Q: What is the target, and where does the binder sit?

A: It is a pyridoxamine 5'-phosphate oxidase N-terminal domain-containing protein from the Asgard group. The binder, a nanobody, covers strands, loops and helices that offer both basic and aromatic side chains. All structures and binding outcomes here are computed predictions, not measurements.

Q: The target sequence is: MKCMKIEDVIDYFKTQPLMYLATIDGDKPKVRPMTLIYHKDTCWFVSIAGRKKIKELEANSFVEFAINPQDREDMSTIRGTGKTILIDDAEIRQDLANAIPWFDGYWESAEDPRFYLYKIDLEKISVQIPVKRDIHIFDLKTGDTEIKSE

The starting nanobody is: EVQLVESGGGLVEAGGSLRLSCVASGLEDNDLAMAWFRQVPGQEREFVSHIGWRGRSAYYADSVKGRFTISRDNAKNAMYLQMNELKPDDTAVYYCAADEDAMGTYDNPGAYDFWGQGTQVTVSS

Predicted starting complex, target first:
């Protein structure tokens, strides 16, 4: 019997899947579809100046996302929780602009003032295991793994 | 509130051409990524084409590459789909879609928050 490893989830992140990213707007939750970017052992996402989520994240950096793998039998709902960090570093911005194959459709360059890059400082990842109806929870701060029944 | 209105559908003989338009309203200062999807009754929506707000990069489903061309006019808040060499298999309701962040996931209908009502394209043999 195979135990779900965090590497299995990370391998899925490398496909840049659709995620639903939740943010906080005062006392109200907000959610929207986004592209999860995985690069150099880190999850990222991008946005453009003027989006409402930018002010939301400025006021409250906590996020949760959900991913629903479509063609997997070994995993279903993946959830991630953590804090976002807006990246101003020019070298990191250029690195991500180079790593994103569709970047040029949206921004002129990594120096574009409308280009917003967020790092997700993940705290926990959970994945639902359909056959066993278990949830595997990976605590990225402690390194602990917990398995719970649905 | 963003609203999308498609036009330009109709009946055309195989081998013919049609040009679809989608006009967006309710936009403030933001451009949106835009796409065309199509649907035959009883089937899932099928990705057709996507264009980012800069208009330089366009993506197409394999089934339409070389025949369809997507473009946009940001001054008019409009997107267009030029459909050439139409085939009976292109018969469908064509939907305009838009979203703030449909970038790397451009071919997934779940990536789009805003949808038009659709315009029928019928290609006769």
């Amino acid at each position: 019997m195979k135990c779900m490893k965090i590497e299995d989830v990370i391998d899925y992140f490398k496909t840049q899947p659709l995620m639903y990213l939740a943010t906080i707007d005062g006392d109200k939750p907000k959610v929207r579809p986004m592209t999860l970017i995985y690069h150099k052992d880190t999850c990222w996402f991008v946005s453009i100046a003027g989006r409402k989520k930018i002010k939301e994240l400025e006021a409250n950096s906590f996020v949760e996302f959900a991913i629903n793998p479509q063609d997997r039998e070994d995993m279903s709902t993946i959830r991630g929780t953590g804090k976002t960090i807006l990246i101003d570093d020019a070298e990191i911005r250029q690195d991500l602009a180079n790593a994103i194959p569709w970047f040029d459709g949206y921004w002129e360059s990594a120096e574009d003032p409308r280009f917003y890059l967020y790092k997700i400082d993940l705290e926990k990842i959970s994945v639902q295991i359909p056959v066993k109806r278990d949830i595997h929870i990976f605590d990225l701060k402690t390194g602990d793994t917990e398995i719970k029944s649905e | 509130e963003v609203q999308l209105v498609e036009s330009g559908g109709g009946l055309v003989e195989a081998g013919g051409s049609l040009r679809l338009s989608c006009v967006a309203s309710g936009l403030e200062d933001n451009d949106l990524a835009m796409a065309w999807f199509r649907q035959v009754p009883g089937q899932e929506r099928e990705f057709v084409s996507h264009i980012g707000w800069r208009g330089r990069s366009a993506y197409y489903a394999d089934s339409v590459k070389g025949r369809f061309t997507i473009s946009r006019d940001n001054a008019k808040n409009a997107m267009y789909l030029q459909m050439n060499e139409l085939k009976p298999d292109d018969t469908a309701v064509y939907y305009c879609a838009a979203d703030e962040d449909a970038m790397g996931t451009y071919d997934n209908p779940g990536a789009y928050d805003f949808w038009g009502q659709g315009t029928q394209v019928t290609v006769s043999s």

Numbering runs sequentially along each chain, without an antibody scheme. The first edit to the binder is T105Y, in CDR3, where threonine touches target L18 and hydrogen-bonds to T35. Is binding better afterwards, or not?

A: Not better; it is predicted to be about unchanged, so the start remains the working design. Tyrosine bonds to the backbone of target Q16 and L18 but gives up the bonds to T35, probably an even trade.

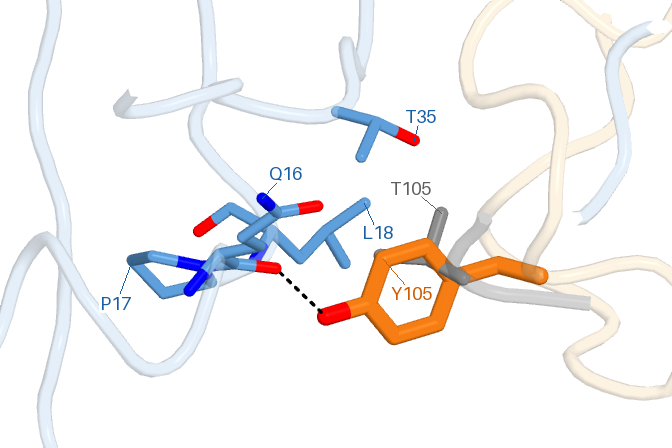
T105Y beside target Q16, P17, L18 and T35, with the old side chain gray, the new one orange and target residues blue. Dashes in these pictures mark polar contacts in a single prediction; the text goes by what most predictions agree on, which may be fewer bonds.

Q: N30S changes a CDR1 residue with no lasting target contact. Is this variant worse at binding than the working design?

A: No, they are comparable in the predictions, and the edit is left behind. Serine finds no steady partner either, which may be why it matters little.

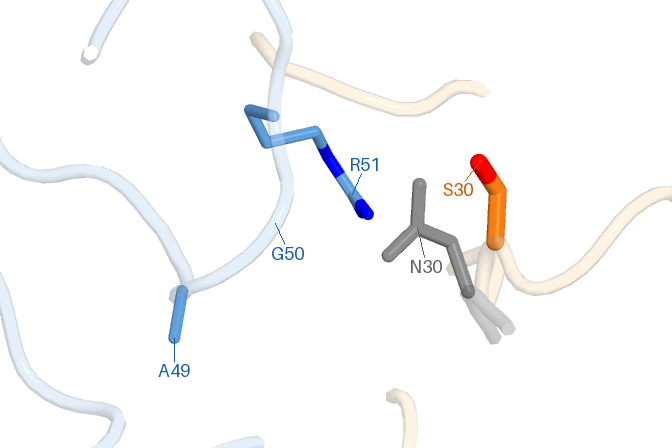
N30S near target A49, G50 and R51.

Q: W53I comes with D101K. In CDR2, W53 lies against target I48, Y106 and W107; in CDR3, D101 touches target M34 and forms a salt bridge with K53. Does the pair strengthen or weaken the complex?

A: It weakens the modelled complex and is dropped. Isoleucine loses target W107 and a bond to the Y106 backbone, while lysine loses the bridge and puts positive charge near target R51. Either could be responsible.

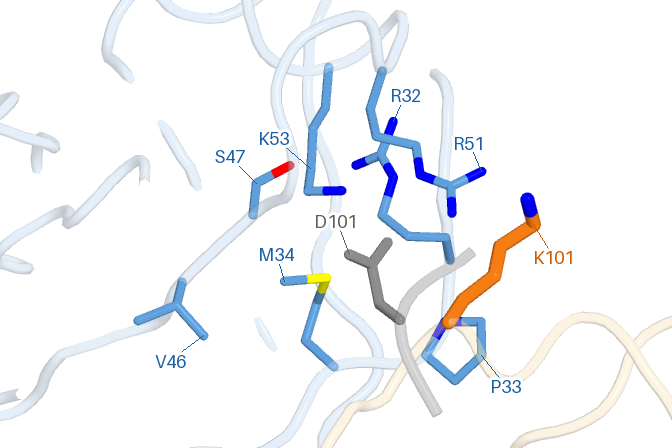
D101K amid target P33, M34, R51 and K53.

Q: D101F alone replaces that same bridging aspartate. How would you summarise the consequence?

A: Reduced predicted binding, so aspartate stays. Phenylalanine rests against target R32, P33 and M34, but nonpolar contact apparently cannot replace a charge pair in this basic patch.

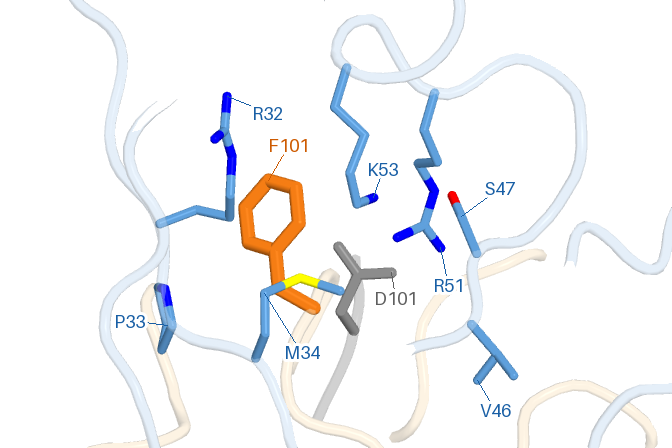
D101F amid target R32, P33, M34 and K53.

Q: G110S alters a CDR3 glycine whose backbone bonds to target Y20. True or false: the binder no longer binds as well.

A: False; it is expected to bind about as well, and glycine stays. Serine only grazes target L18, Y20 and P33, suggesting that the lost bond is dispensable.

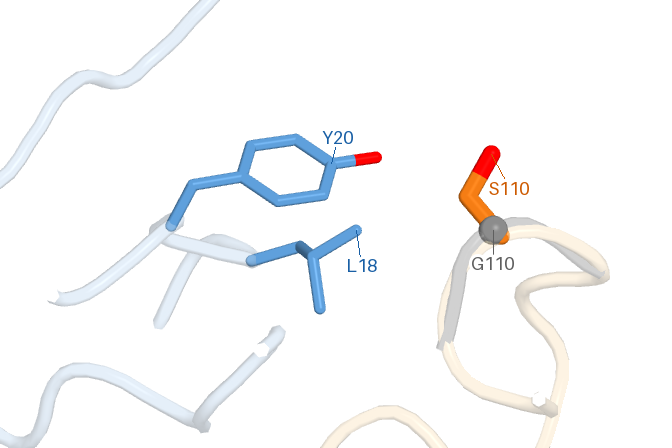
G110S beside target L18 and Y20.

Q: G104T and G110Y replace CDR3 glycines whose backbones bond to target T35 and Y20, respectively. Is this a worse binder?

A: No, it is predicted to bind about the same, and neither edit is kept. Both bonds go and both new residues merely brush the target. Contacts gained elsewhere, including a salt bridge from binder D31 to target R51, may compensate.

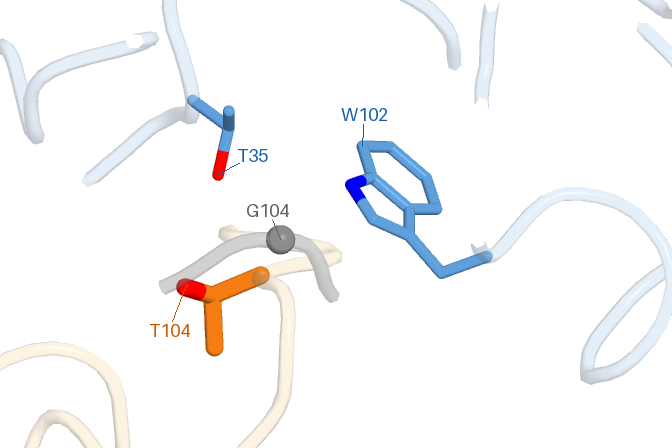
G104T beside target T35 and W102.

Q: A111V enlarges a CDR3 alanine in faint contact with target L18 and P33. Is binding better, or not?

A: Not. It is predicted to be worse, so alanine stays. Valine settles against both residues, but binder G104 loses its bond to target T35, and binder W53 loses contact with target I48 and W107. The added bulk may shift how the loops sit.

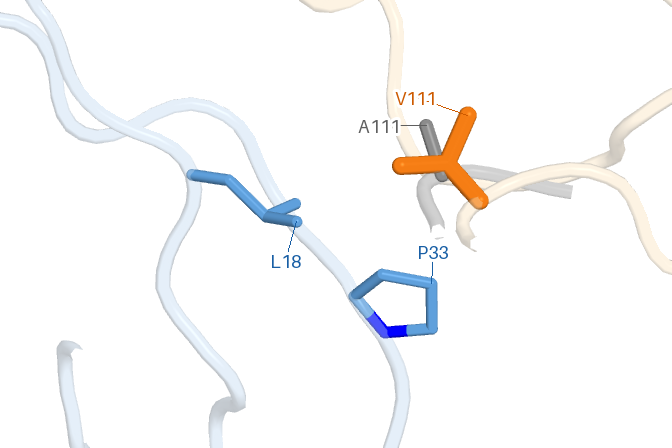
A111V beside target L18 and P33.

Q: The next step pairs G52V, at a CDR2 glycine skimming target G105 and Y106, with D101L, at the bridge to target K53. Does it strengthen or weaken the complex?

A: It weakens it greatly in the predictions and is discarded. No reliable binding arrangement emerges, so there are no contacts to interpret. Crowding at position 52 and the lost charge are both plausible causes.

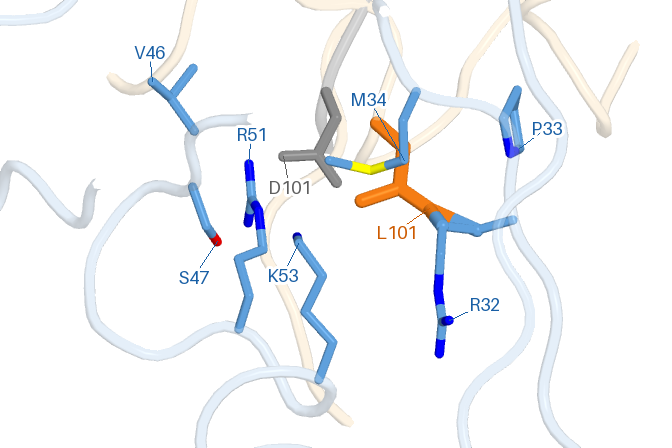
D101L with target M34, R51 and K53.

Q: D113R reverses the charge of a CDR3 residue resting on target P33. What is the consequence for binding?

A: Enhanced predicted binding, and D113R enters the working design. Arginine still rests on target P33, so its own contacts do not explain the gain. Binder D101 adds a salt bridge to target R51, which may contribute.

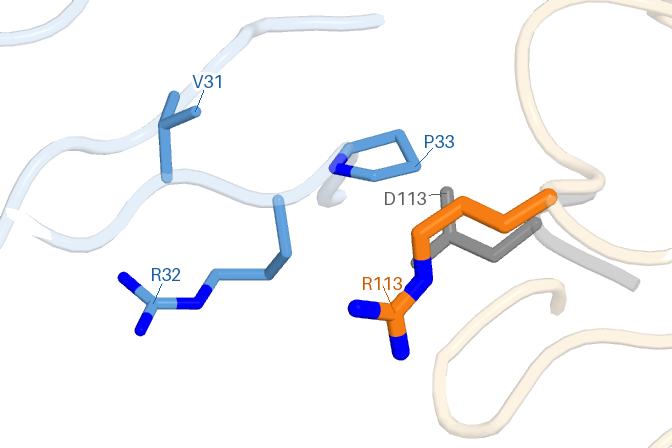
D113R beside target V31, R32 and P33.

Q: Y106F changes the binder's own Y106, a CDR3 residue without a steady target partner. True or false: it now binds less well than the working design.

A: False; computed binding is about equal, and tyrosine stays. Phenylalanine makes no lasting contact either, so the hydroxyl seems unimportant to the interface.

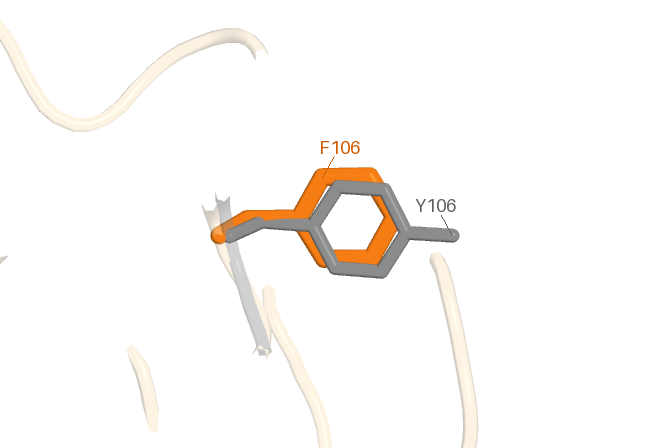
Binder Y106F, with no target residue near enough to draw.

Q: G52A comes with G104T. Binder G52 lightly touches target Y106, and the G104 backbone bonds to target T35. Is the binder worse afterwards?

A: Yes, it is predicted to bind far worse, and both glycines stay. Alanine presses on target G105 and Y106, threonine adds contacts with target T35 and W102, and binder H50 loses its bond to target Y106. Since G104T is tolerated in an earlier pair, crowding at 52 is the likelier cause, though no step isolates it.

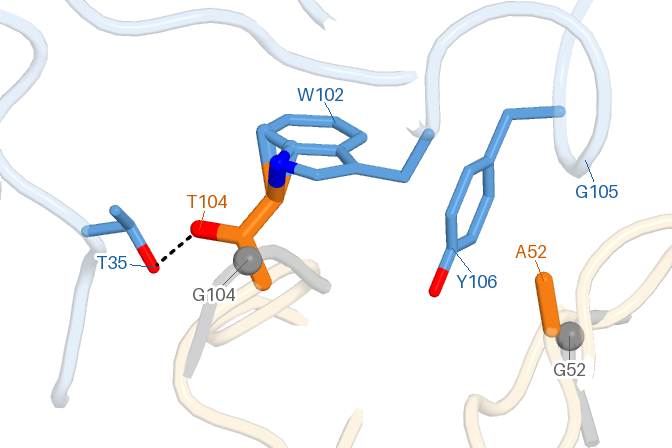
G52A and G104T with target T35, W102, G105 and Y106.

Q: R54N replaces a CDR2 arginine that bridges to target E108 but lies near the positive target R114. Is binding better, or not?

A: Better, yes, by prediction, and R54N is carried forward. Asparagine bonds to the backbone of target Y106, and binder W53 regains contact with target W107. Together with relief from repulsion, that probably outweighs the lost bridge.

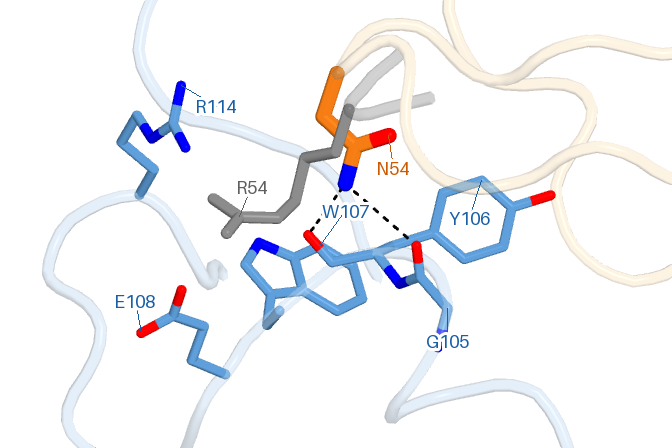
R54N near target Y106, W107, E108 and R114.

Q: H50I and G110F come together. H50, in CDR2, hydrogen-bonds to target Y106, and the G110 backbone to target Y20. Do they strengthen or weaken the complex?

A: They weaken the modelled complex and are dropped. Both bonds give way to glancing contact, and binder N54 loses its bond to the target Y106 backbone. The H50 and G110 bonds vanish harmlessly in earlier steps, so the cause is uncertain.

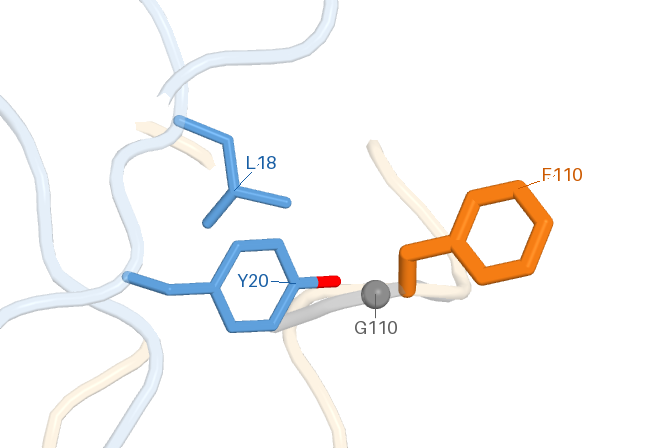
G110F beside target L18 and Y20.

Q: Now take S57A with D101F. S57, in CDR2, touches target Y106 and bonds to the backbone of target G105; D101 bridges to target R51 and K53. How would you sum up the effect?

A: Reduced predicted binding, and neither is kept. Alanine stays in contact without the bond, while phenylalanine meets target M34, V46 and S47. The lost bridges probably matter, since D101F is also unfavorable alone.

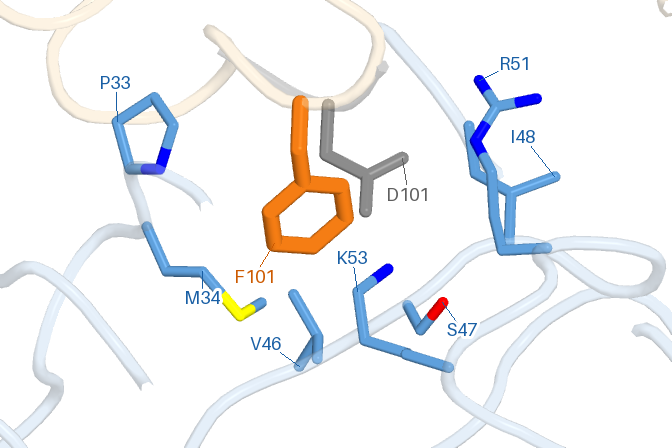
D101F amid target M34, V46, S47, R51 and K53.

Q: L32P comes with T105N. L32, in CDR1, grazes target R51, while T105 contacts target L18 and T35. True or false: the binder no longer binds as well.

A: False; it is now predicted to bind better, and both edits join the working design. Asparagine keeps the contact with target L18 and the bond to T35, adding one to the Q16 backbone. Proline still only grazes target R51 but may stiffen CDR1, where binder E28 now meets target K52. Neither edit can be credited alone.

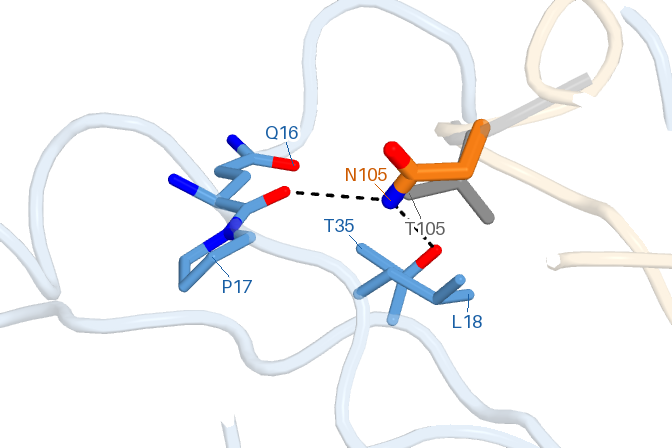
T105N beside target Q16, P17, L18 and T35.

Q: D101Y puts tyrosine in place of the aspartate bridging target R51 and K53. Is this a worse binder than the working design?

A: Yes, it is expected to bind worse, so aspartate remains. Tyrosine lies against target R32, R51 and K53 but cannot pair with their charges, and binder E100 loses its bridge to target R32. Again, charge seems to be what counts.

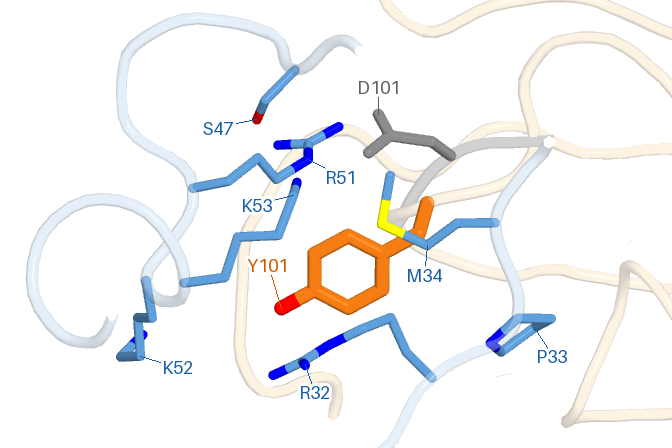
D101Y amid target R32, R51 and K53.

Q: Y59V comes with R113W. Y59, in CDR2, leans on target Y106; R113 lies along target R32 and P33 and bonds to the V31 backbone. Is binding better, or not?

A: Not. Predicted binding is worse, and the pair is dropped. Valine loses steady contact, while tryptophan touches target Y20 and P33 without the backbone bond. This step alone cannot separate the two effects.

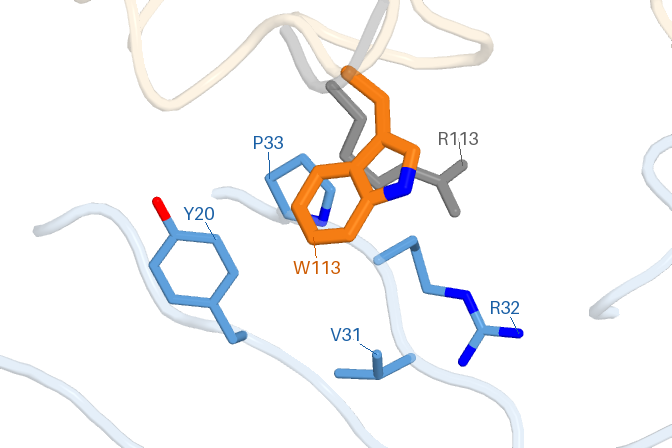
R113W beside target Y20, V31, R32 and P33.

Q: Y59V by itself replaces the ring leaning on target Y106. Is that variant worse at binding?

A: No, the predictions are comparable, and the working design stands. Valine again has no steady partner, so the ring appears dispensable. That points to R113W as the likely liability in the previous step.

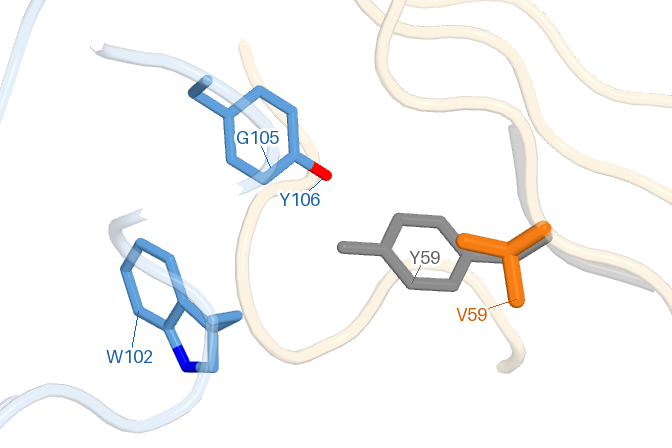
Y59V near target W102, G105 and Y106.

Q: Which design comes out best overall?

A: The one carrying L32P, R54N, T105N and D113R. It is predicted to bind far better than the start, with a confidently modelled interface.

Its sequence is: EVQLVESGGGLVEAGGSLRLSCVASGLEDNDPAMAWFRQVPGQEREFVSHIGWNGRSAYYADSVKGRFTISRDNAKNAMYLQMNELKPDDTAVYYCAADEDAMGNYDNPGAYRFWGQGTQVTVSS

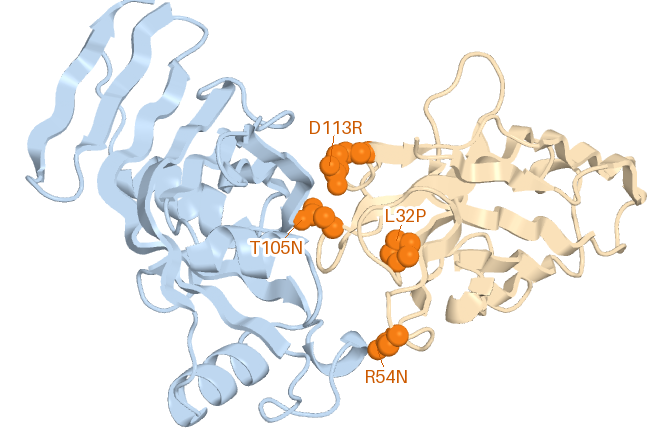
The whole final complex, with the target pale blue, the binder pale orange and side chains that differ from the start as orange spheres.

Q: So what does this target want from a binder?

A: The predictions favor acidic side chains facing target R32, R51 and K53. Binder E100 and D101 supply them, and every variant replacing D101 fares worse. Binder W53 and M103 provide large nonpolar surfaces against target Y106 and W107, though neither is tested alone.

They also favor polar groups that reach the target's backbone: a neutral asparagine at binder 54, arginine rather than aspartate or tryptophan at 113, and asparagine at 105, taken together with proline at 32. Binder positions 30, 59, 106 and 110 tolerate some change.

They disfavor extra bulk at binder 111, probably any side chain at 52, and probably positive charge near target R114. Above all, they favor keeping the salt bridges to the basic patch over trading them for more nonpolar contact.